# Editing an antibody Fv against a PemK-like protein

The target, a PemK-like protein from Hydrogenophilia: MKEGDVVLAPFRFMDRVEKKLRPCIVIEADAVSVKVVFITSRKVDRAFETEVVLSDAEARLIGLDRASRVDFAKRDRIPRCEVKKVIGNISALPKSRLAGMFRAAKAAGLYDD

The starting Fv: VH: DVQLQESGPSLVKPSQTLSLTCSVTGDSITLGSWSWIRKFPGNRLEYMGYVARFGSTNYNPSLKSRISITRDTSKNQYYLDLNSVTTEDTATYYCANDNLAYWGQGTLVTVSA VL: DIVLTQSPATLSVTPGNSVSLSCRASQSVDKKLHWYQQKSHESPRLLIKYAKELESGIPSRFSGSGSGTDFTLSINSVETEDFGMYFCQQDMGTVYTFGGGTKLEIK

Predicted complex (target, then binder):
Amino acid sequence: MKEGDVVLAPFRFMDRVEKKLRPCIVIEADAVSVKVVFITSRKVDRAFETEVVLSDAEARLIGLDRASRVDFAKRDRIPRCEVKKVIGNISALPKSRLAGMFRAAKAAGLYDD
Amino acid sequence: DVQLQESGPSLVKPSQTLSLTCSVTGDSITLGSWSWIRKFPGNRLEYMGYVARFGSTNYNPSLKSRISITRDTSKNQYYLDLNSVTTEDTATYYCANDNLAYWGQGTLVTVSA
Amino acid sequence: DIVLTQSPATLSVTPGNSVSLSCRASQSVDKKLHWYQQKSHESPRLLIKYAKELESGIPSRFSGSGSGTDFTLSINSVETEDFGMYFCQQDMGTVYTFGGGTKLEIK
């Protein structure tokens, strides 16, 4: 499991014992945990500068089943053992989309240090 | 048509920091992950680590206290710093892309008093 | 910490003959094993990825086989440009590791 992998991982809702699985992109991996950004299939007709919208075709290239919105401002670190499945990798996307992800990540403050 | 080229000093004294630059042309370094590998006398290859497209790093545990890999996206360059070198760090140093398909020409660094 | 053991360390062959090079992993790497060639004064060159997938531009006389812990690189009808070092590399673990290499030399 490495940076760029698209994974299914649990997401905690308030007042729930059981975690809901959501697609995420791994942006950092170490021996015990991964840092991820979250993906949603809701409200894909608009994106903030911190987000990238993937068409149906682009989403399928990386293991998703429909048009999706990647939110680089919505990040979390989760235990490595909680990742359920690797479903793809963003390297399958066109270079123009990867460049858009870099700009969205920069706008989200991912490179601020 | 990606090309990589290492540059830096060929001679470093023990206890100093070995610093190398990899210049990348033909693609933006923001679109992938970038590696350093070294080859010791006697033909042993060692993977040193990488800097990922989203800015995270991953280092060989044997080097983790001494190694730093950084990048400057405006110059399309990434760097190796290896601290506190000894004669055991004498090697040919290579930069390469993430799947190790494109390699630089290599630069021999000798650590000697 | 996956150790890759390559054998033999040196293989002498007359051009035109076929050879096989072995790589054994200390634990399963599934199919995440790759083969590289390095000639004198050159950088490593990727030959085979994922145990058996020939890299673009590599001659068809090269082939790979195996999975898990035992892997083979085969060269059918060795040519003079094939002499040099051959390394296996795994990307299953958290750190990539290389085998110790096999030197292919003219007999």
């Amino acid at each position: 499991m490495k940076e760029g992998d698209v994974v299914l991982a649990p997401f905690r809702f308030m007042d729930r014992v059981e975690k809901k699985l959501r697609p995420c992109i791994v942006i950092e991996a170490d021996a015990v945990s991964v840092k991820v950004v979250f993906i949603t299939s809701r409200k894909v007709d608009r994106a903030f500068e911190t987000e990238v919208v993937l068409s149906d075709a682009e989403a399928r290239l990386i293991g998703l089943d429909r048009a999706s919105r990647v939110d680089f401002a919505k990040r979390d670190r989760i235990p490595r053992c909680e990742v359920k499945k690797v479903i793809g990798n963003i390297s399958a996307l066109p270079k123009s989309r990867l460049a858009g992800m870099f700009r969205a990540a920069k706008a989200a403050g991912l490179y601020d240090d | 048509d990606v090309q990589l080229q290492e540059s830096g000093p060929s001679l470093v004294k023990p206890s100093q920091t070995l610093s190398l630059t990899c210049s990348v042309t033909g693609d933006s370094i923001t679109l992938g992950s970038w590696s350093w590998i070294r080859k010791f006398p006697g033909n042993r290859l060692e993977y040193m680590g990488y800097v990922a497209r989203f800015g995270s790093t991953n280092y060989n545990p044997s080097l983790k206290s001494r190694i730093s890999i950084t990048r400057d996206t405006s110059k399309n360059q990434y760097y190796l710093d290896l601290n506190s070198v000894t004669t055991e760090d004498t090697a040919t140093y290579y930069c390469a892309n993430d799947n190790l398909a494109y390699w630089g020409q290599g630069t021999l660094v000798t650590v000697s008093a | 910490d996956i150790v890759l053991t390559q054998s033999p360390a040196t293989l002498s062959v007359t051009p035109g003959n076929s050879v096989s090079l072995s790589c054994r992993a200390s634990q399963s790497v599934d199919k995440k094993l790759h083969w590289y060639q390095q000639k004198s004064h050159e950088s490593p060159r990727l030959l085979i990825k994922y145990a058996k997938e020939l890299e673009s531009g590599i001659p068809s006389r090269f082939s790979g086989s195996g999975s898990g812990t035992d892997f083979t690189l085969s060269i059918n009808s060795v040519e003079t440009e094939d002499f040099g070092m051959y390394f296996c590399q795994q990307d299953m673990g958290t750190v990539y590791t290389f085998g110790g290499g096999t030197k292919l030399e003219i007999k």

Numbering is sequential along each chain rather than by an antibody scheme. Binder residues are marked VH or VL, and unmarked residues belong to the target.

The site combined an acidic residue, E3, with a hydrophobic patch formed by I27, F72, I90, A105 and L110. CDR-H2 of the starting design covered both, while CDR-H1 lay against a helical stretch bearing K95, L98, A99 and F102. All structures and effects described here came from computational assessment of the interface, not from experiments. Each round edited the working design, meaning the best design found up to that point.

## CDR-L3 and the heavy-chain loops

Round 1 made the edit VL T94→D in CDR-L3, where the threonine had no lasting contact with the target. The modelled interaction got weaker. The variant could not be placed reliably on the target, so the contacts offered no explanation.

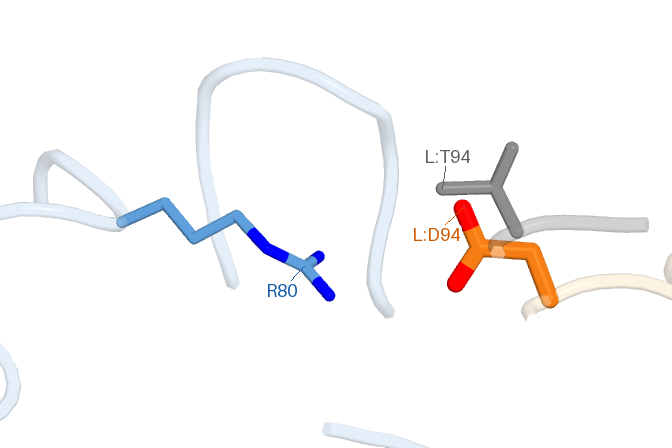
VL T94→D near target R80, with the old side chain in gray, the new one in orange and the target in blue. Dashes in these pictures mark polar contacts in a single prediction; the discussion ignores those that don't recur across predictions.

Round 2 tried VH R53→K in CDR-H2. The arginine formed a salt bridge with E3, lay against E3 and I90, and hydrogen-bonded through its backbone to E3 and Y111. The edit was computed to be unfavorable, and no dependable pose emerged. Since lysine keeps the positive charge, arginine's reach or its flat guanidinium group probably mattered too.

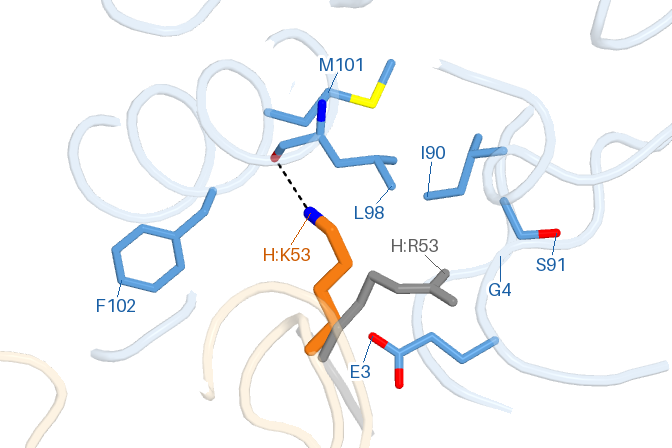
VH R53→K among target residues including E3, I90, S91 and L98.

In round 3, VH T30→V replaced a CDR-H1 threonine that rested against F102. The modelled interaction became stronger, and the edit entered the working design. Valine touched the same ring. It has nearly the shape of threonine, with a methyl in place of the hydroxyl, and so probably made a better nonpolar partner for phenylalanine.

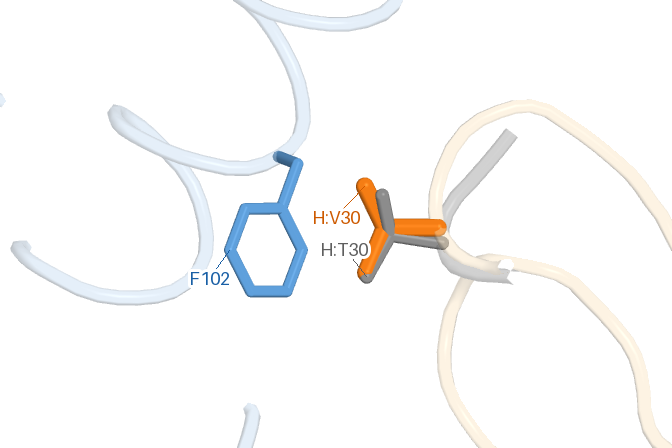
VH T30→V beside target F102.

Round 4 introduced VH R53→Y, replacing the arginine that paired with E3 and touched I90. This weakened the modelled interaction. Tyrosine kept the backbone hydrogen bonds and contacted I90, S91 and L98, while VH S56 gained hydrogen bonds to E3. The salt bridge was gone, however, and the added contacts apparently did not repay its loss.

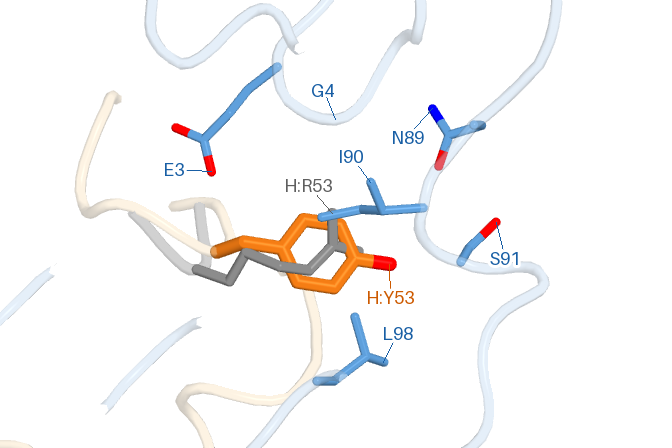
VH R53→Y with target E3, I90, S91 and L98 nearby.

Round 5 applied VL T94→D to the design now carrying VH V30, in which the threonine still had no stable target partner. The change was computed to be unfavorable. Aspartate found no partner either, leaving the result unexplained by direct contacts.

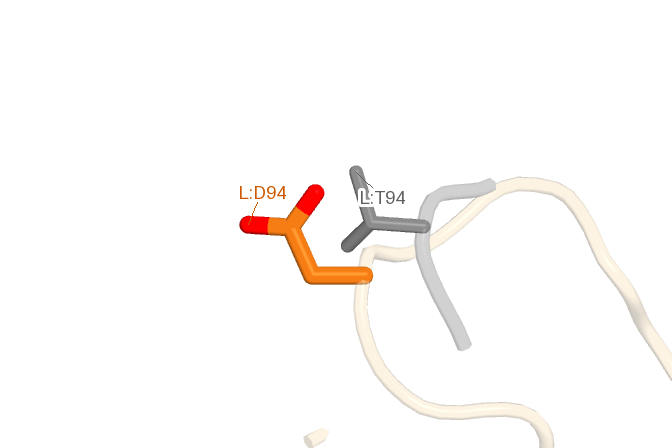
VL T94→D, with no target residue close enough to be drawn.

In round 6, VH R53→I put a branched hydrocarbon where arginine had met E3 and I90. A weaker modelled interaction followed. The backbone bonds to E3 and Y111 survived, and VH S56 again gained bonds to E3, but the salt bridge and the I90 contact disappeared. Backbone bonding alone seemed unable to stand in for the arginine side chain.

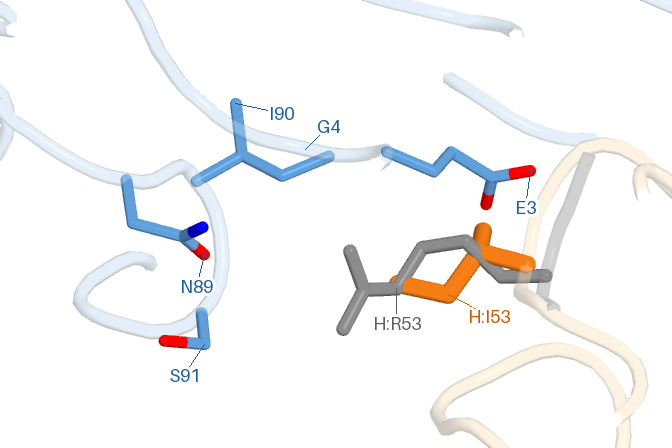
VH R53→I near target E3, N89, I90 and S91.

## The target helix and the hydrophobic patch

Round 7 made the edit VH V30→D at the residue lying against F102. The modelled interaction got much weaker, and the variant had no trustworthy pose. A carboxylate is costly to remove from water and gains little from a phenyl ring. The order of valine, threonine and aspartate thus suggested that polarity was penalized here.

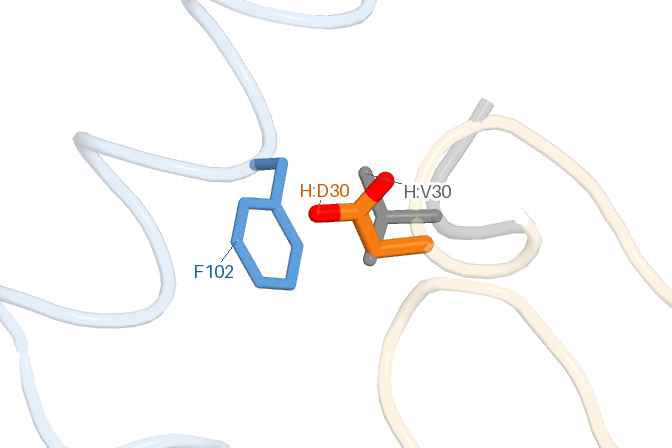
VH V30→D beside target F102.

Round 8 tested VH D27→Y, at the CDR-H1 aspartate that formed a salt bridge with K95. It was computed to be strongly unfavorable. The arrangement of the complex was uncertain, but loss of the charge pair was a likely cause, since a neutral phenol cannot balance lysine's charge.

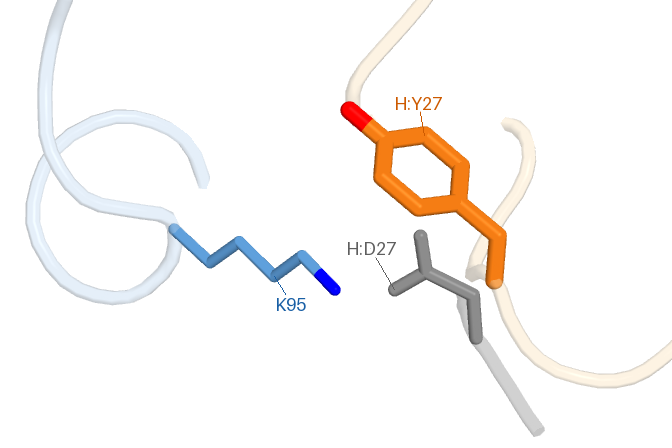
VH D27→Y beside target K95.

In round 9, VH F54→Y added a hydroxyl to a CDR-H2 ring surrounded by E3, I27, F72, I90, A105 and L110. The backbone of this phenylalanine also hydrogen-bonded to E3. The modelled interaction weakened sharply, and the new contacts could not be assigned with confidence. The largely nonpolar pocket may have offered the hydroxyl neither room nor a hydrogen-bond partner.

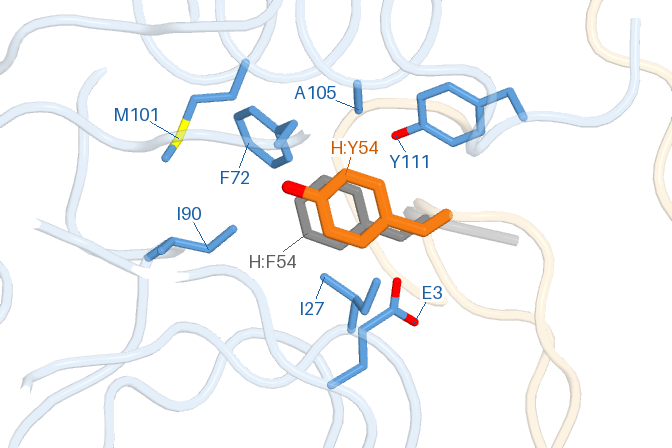
VH F54→Y among target residues including I27, F72, I90 and A105.

Round 10 exchanged the salt-bridge partner of K95 through VH D27→F. The result was a far weaker modelled interaction, without a reliable pose. Rings with and without a hydroxyl had now fared alike, pointing to the missing negative charge or the added bulk as the probable cause.

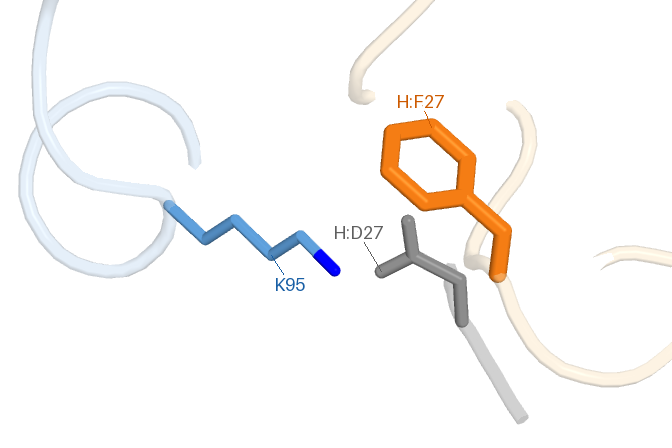
VH D27→F next to target K95.

Round 11 tried VH F54→L, replacing the ring seated among I27, F72 and I90. This was computed to be highly unfavorable, and the variant's placement remained unclear. Leucine is nonpolar but smaller and branched, so the pocket appeared to need the size and flat shape of phenylalanine as well as its hydrophobicity.

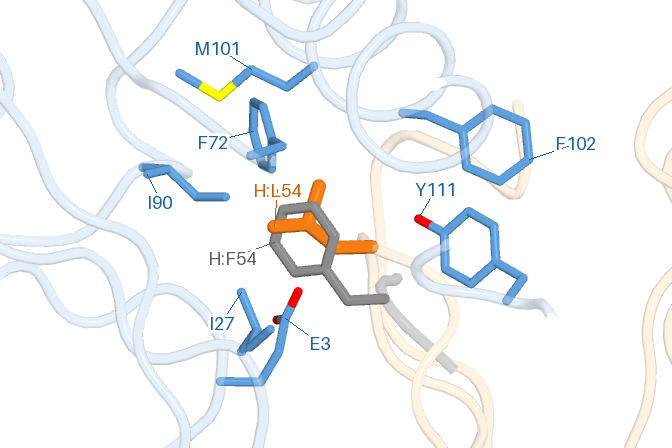
VH F54→L with target E3, I27, F72 and I90 nearby.

In round 12, VH F54→R put a long, positive side chain in place of the same pocket-filling ring. The modelled interaction became much weaker. No convincing pose was found. Although acidic E3 lay nearby, any attraction to it was probably outweighed by the cost of placing a charge among hydrophobic residues.

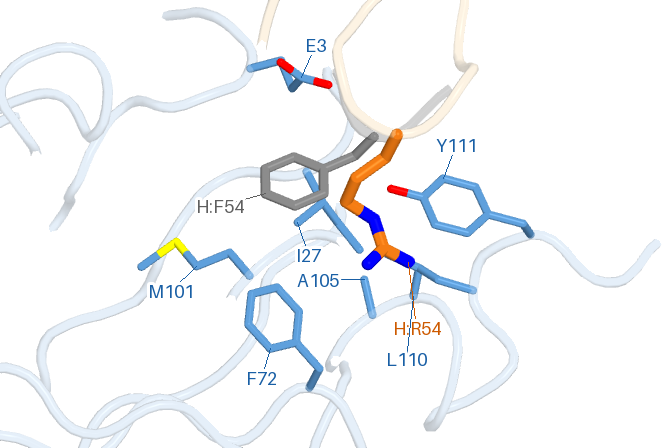
VH F54→R, laid onto the working design's pose, near target E3, I27, F72 and L110.

Round 13 made the edit VH F54→K, again at the ring that contacted the hydrophobic patch. It too was computed to be very unfavorable, with no dependable geometry. Lysine likely combined two penalties, filling the pocket poorly and bringing in an amino group that needs water or a polar partner.

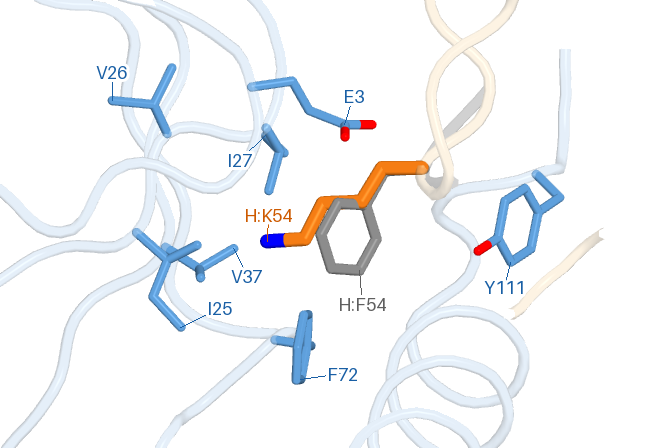
VH F54→K, laid onto the working design's pose, near target E3, I27, V37 and F72.

## Around target E3 and at CDR-L3

Round 14 introduced VH R53→N at the arginine that reached E3 and I90. The modelled interaction got far weaker, and the complex could not be modelled with confidence. A short, neutral amide presumably supplied neither the charge for E3 nor the nonpolar length to lie along I90.

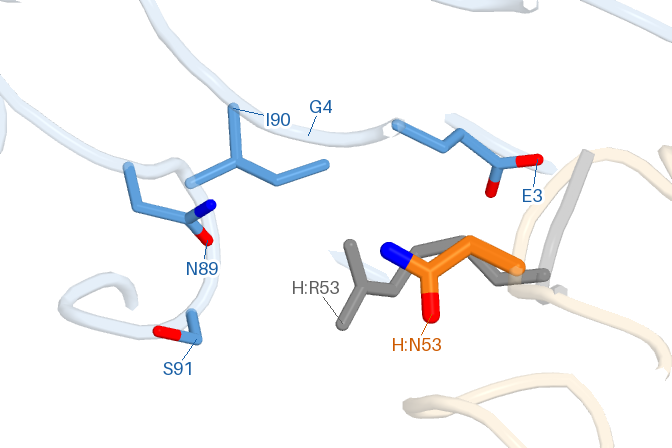
VH R53→N near target E3, N89, I90 and S91.

In round 15, VH A52→G removed a CDR-H2 methyl group that pressed against E3. The modelled interaction grew much stronger, and the edit joined VH T30→V in the working design. Glycine itself only grazed E3, but the pose shifted. VH S33 gained a hydrogen bond to E3, VH Y50 bonded to the backbone of E3, and VH D27 settled against K95. Removing the methyl may have made room for a closer fit, or glycine's flexibility may have let the loop adjust. In either case, the new contacts arose at residues other than the edited one.

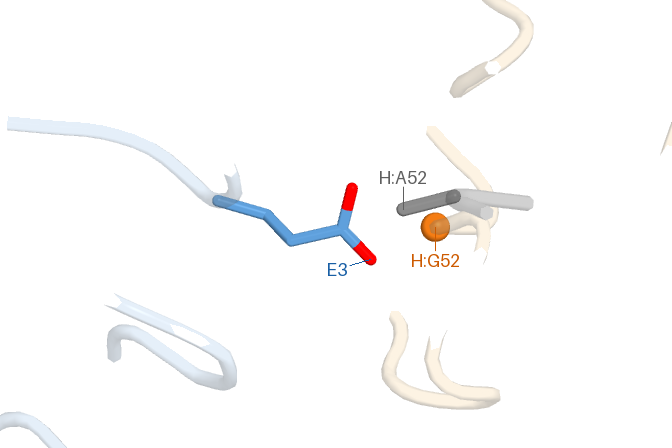
VH A52→G beside target E3.

Round 16 tested VL T94→D in this new pose, where the threonine touched A31. The edit was computed to be unfavorable. Aspartate formed a salt bridge with R80, but those from VL K32 to D5 and from VL D91 to K2 were lost, as was the close packing of VH D27 with K95. The local gain seemed to cost more elsewhere than it returned.

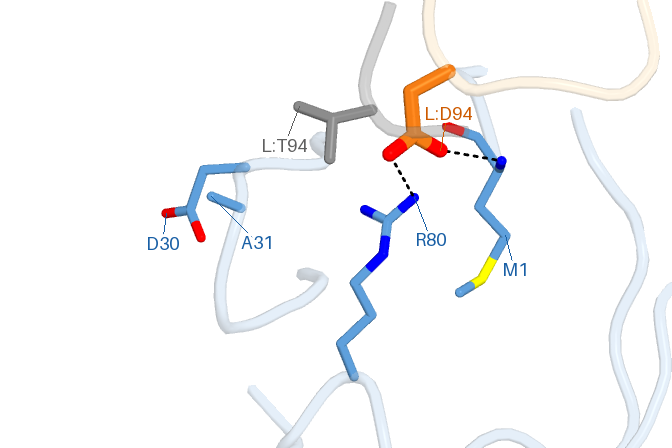
VL T94→D with target M1, D30, A31 and R80.

Round 17 placed VH R53→Y next to the new glycine, at an arginine still paired with E3 and touching I90. The modelled interaction weakened. Tyrosine retained the backbone bonds and met I90, S91 and L98, while VH S56 bonded to E3 and VL T94 reached R80. Lost were the salt bridge to E3, the VH S33 hydrogen bond, the packing of VH D27 with K95 and the pairing of VL K32 with D5. As in round 4, broader contact appeared a poor trade for the charge pair.

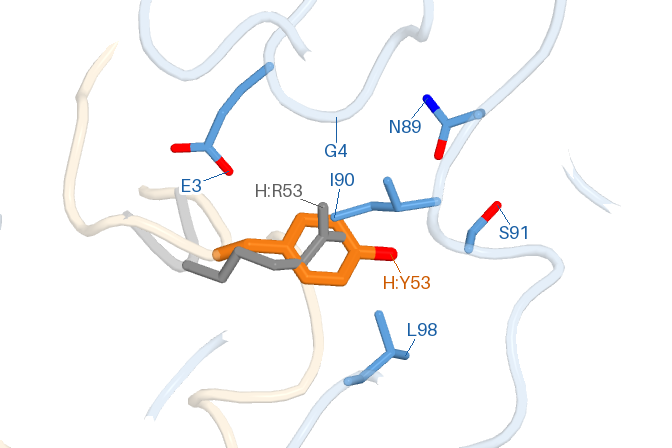
VH R53→Y among target residues including E3, I90, S91 and L98.

In round 18, VH S33→R replaced the CDR-H1 serine that hydrogen-bonded to E3. The change was computed to be strongly unfavorable and gave no reliable pose. Arginine could in principle pair with glutamate, but it was probably too large for a gap that serine already spanned.

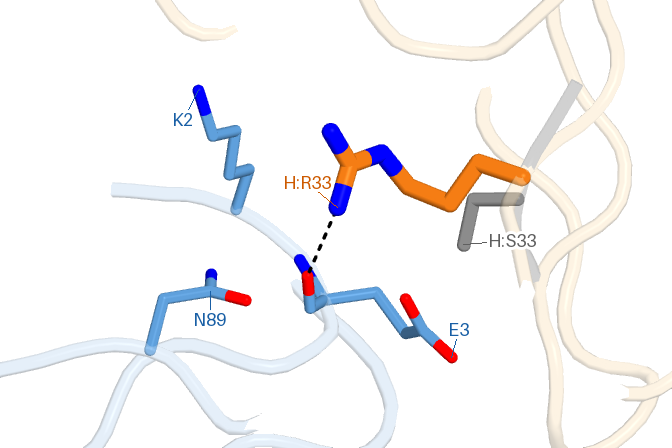
VH S33→R with target K2, E3 and N89.

## The interface as a whole

The best design came from round 15 and carried VH T30→V and VH A52→G: VH: DVQLQESGPSLVKPSQTLSLTCSVTGDSIVLGSWSWIRKFPGNRLEYMGYVGRFGSTNYNPSLKSRISITRDTSKNQYYLDLNSVTTEDTATYYCANDNLAYWGQGTLVTVSA VL: DIVLTQSPATLSVTPGNSVSLSCRASQSVDKKLHWYQQKSHESPRLLIKYAKELESGIPSRFSGSGSGTDFTLSINSVETEDFGMYFCQQDMGTVYTFGGGTKLEIK

Its modelled interaction was much stronger than that of the starting Fv, and its interface was predicted with confidence.

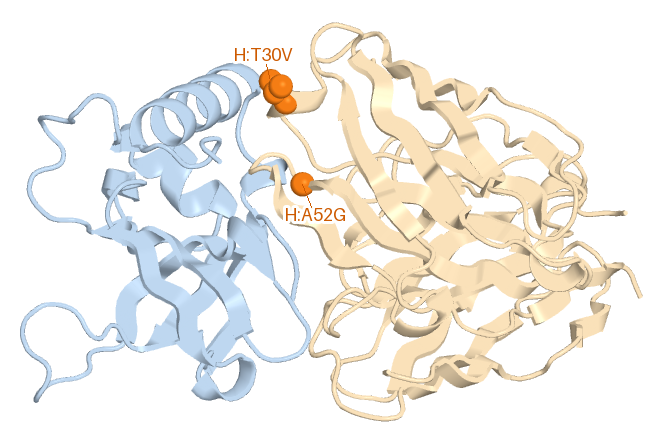
The whole final complex, with the target in pale blue, the binder in pale orange and the side chains that differ from the start as orange spheres.

The predictions favored a binder built around CDR-H2, with phenylalanine at VH 54 to fill the hydrophobic pocket, arginine at VH 53 to pair with E3 and lie along I90, and glycine at VH 52. In CDR-H1 they favored aspartate at VH 27 opposite K95, nonpolar valine at VH 30 against F102, and a small hydrogen-bonding serine at VH 33. VL K32 and VL D91 added salt bridges to D5 and K2, although neither was tested by an edit.

The changes to avoid, by the same predictions, were polar, charged or smaller replacements for VH F54, substitutes for VH R53 (even lysine), aromatic rings at VH 27, arginine at VH 33, and aspartate at VH 30 or VL 94. The computed gains came from small adjustments that preserved the aromatic anchor and the existing charge pairs.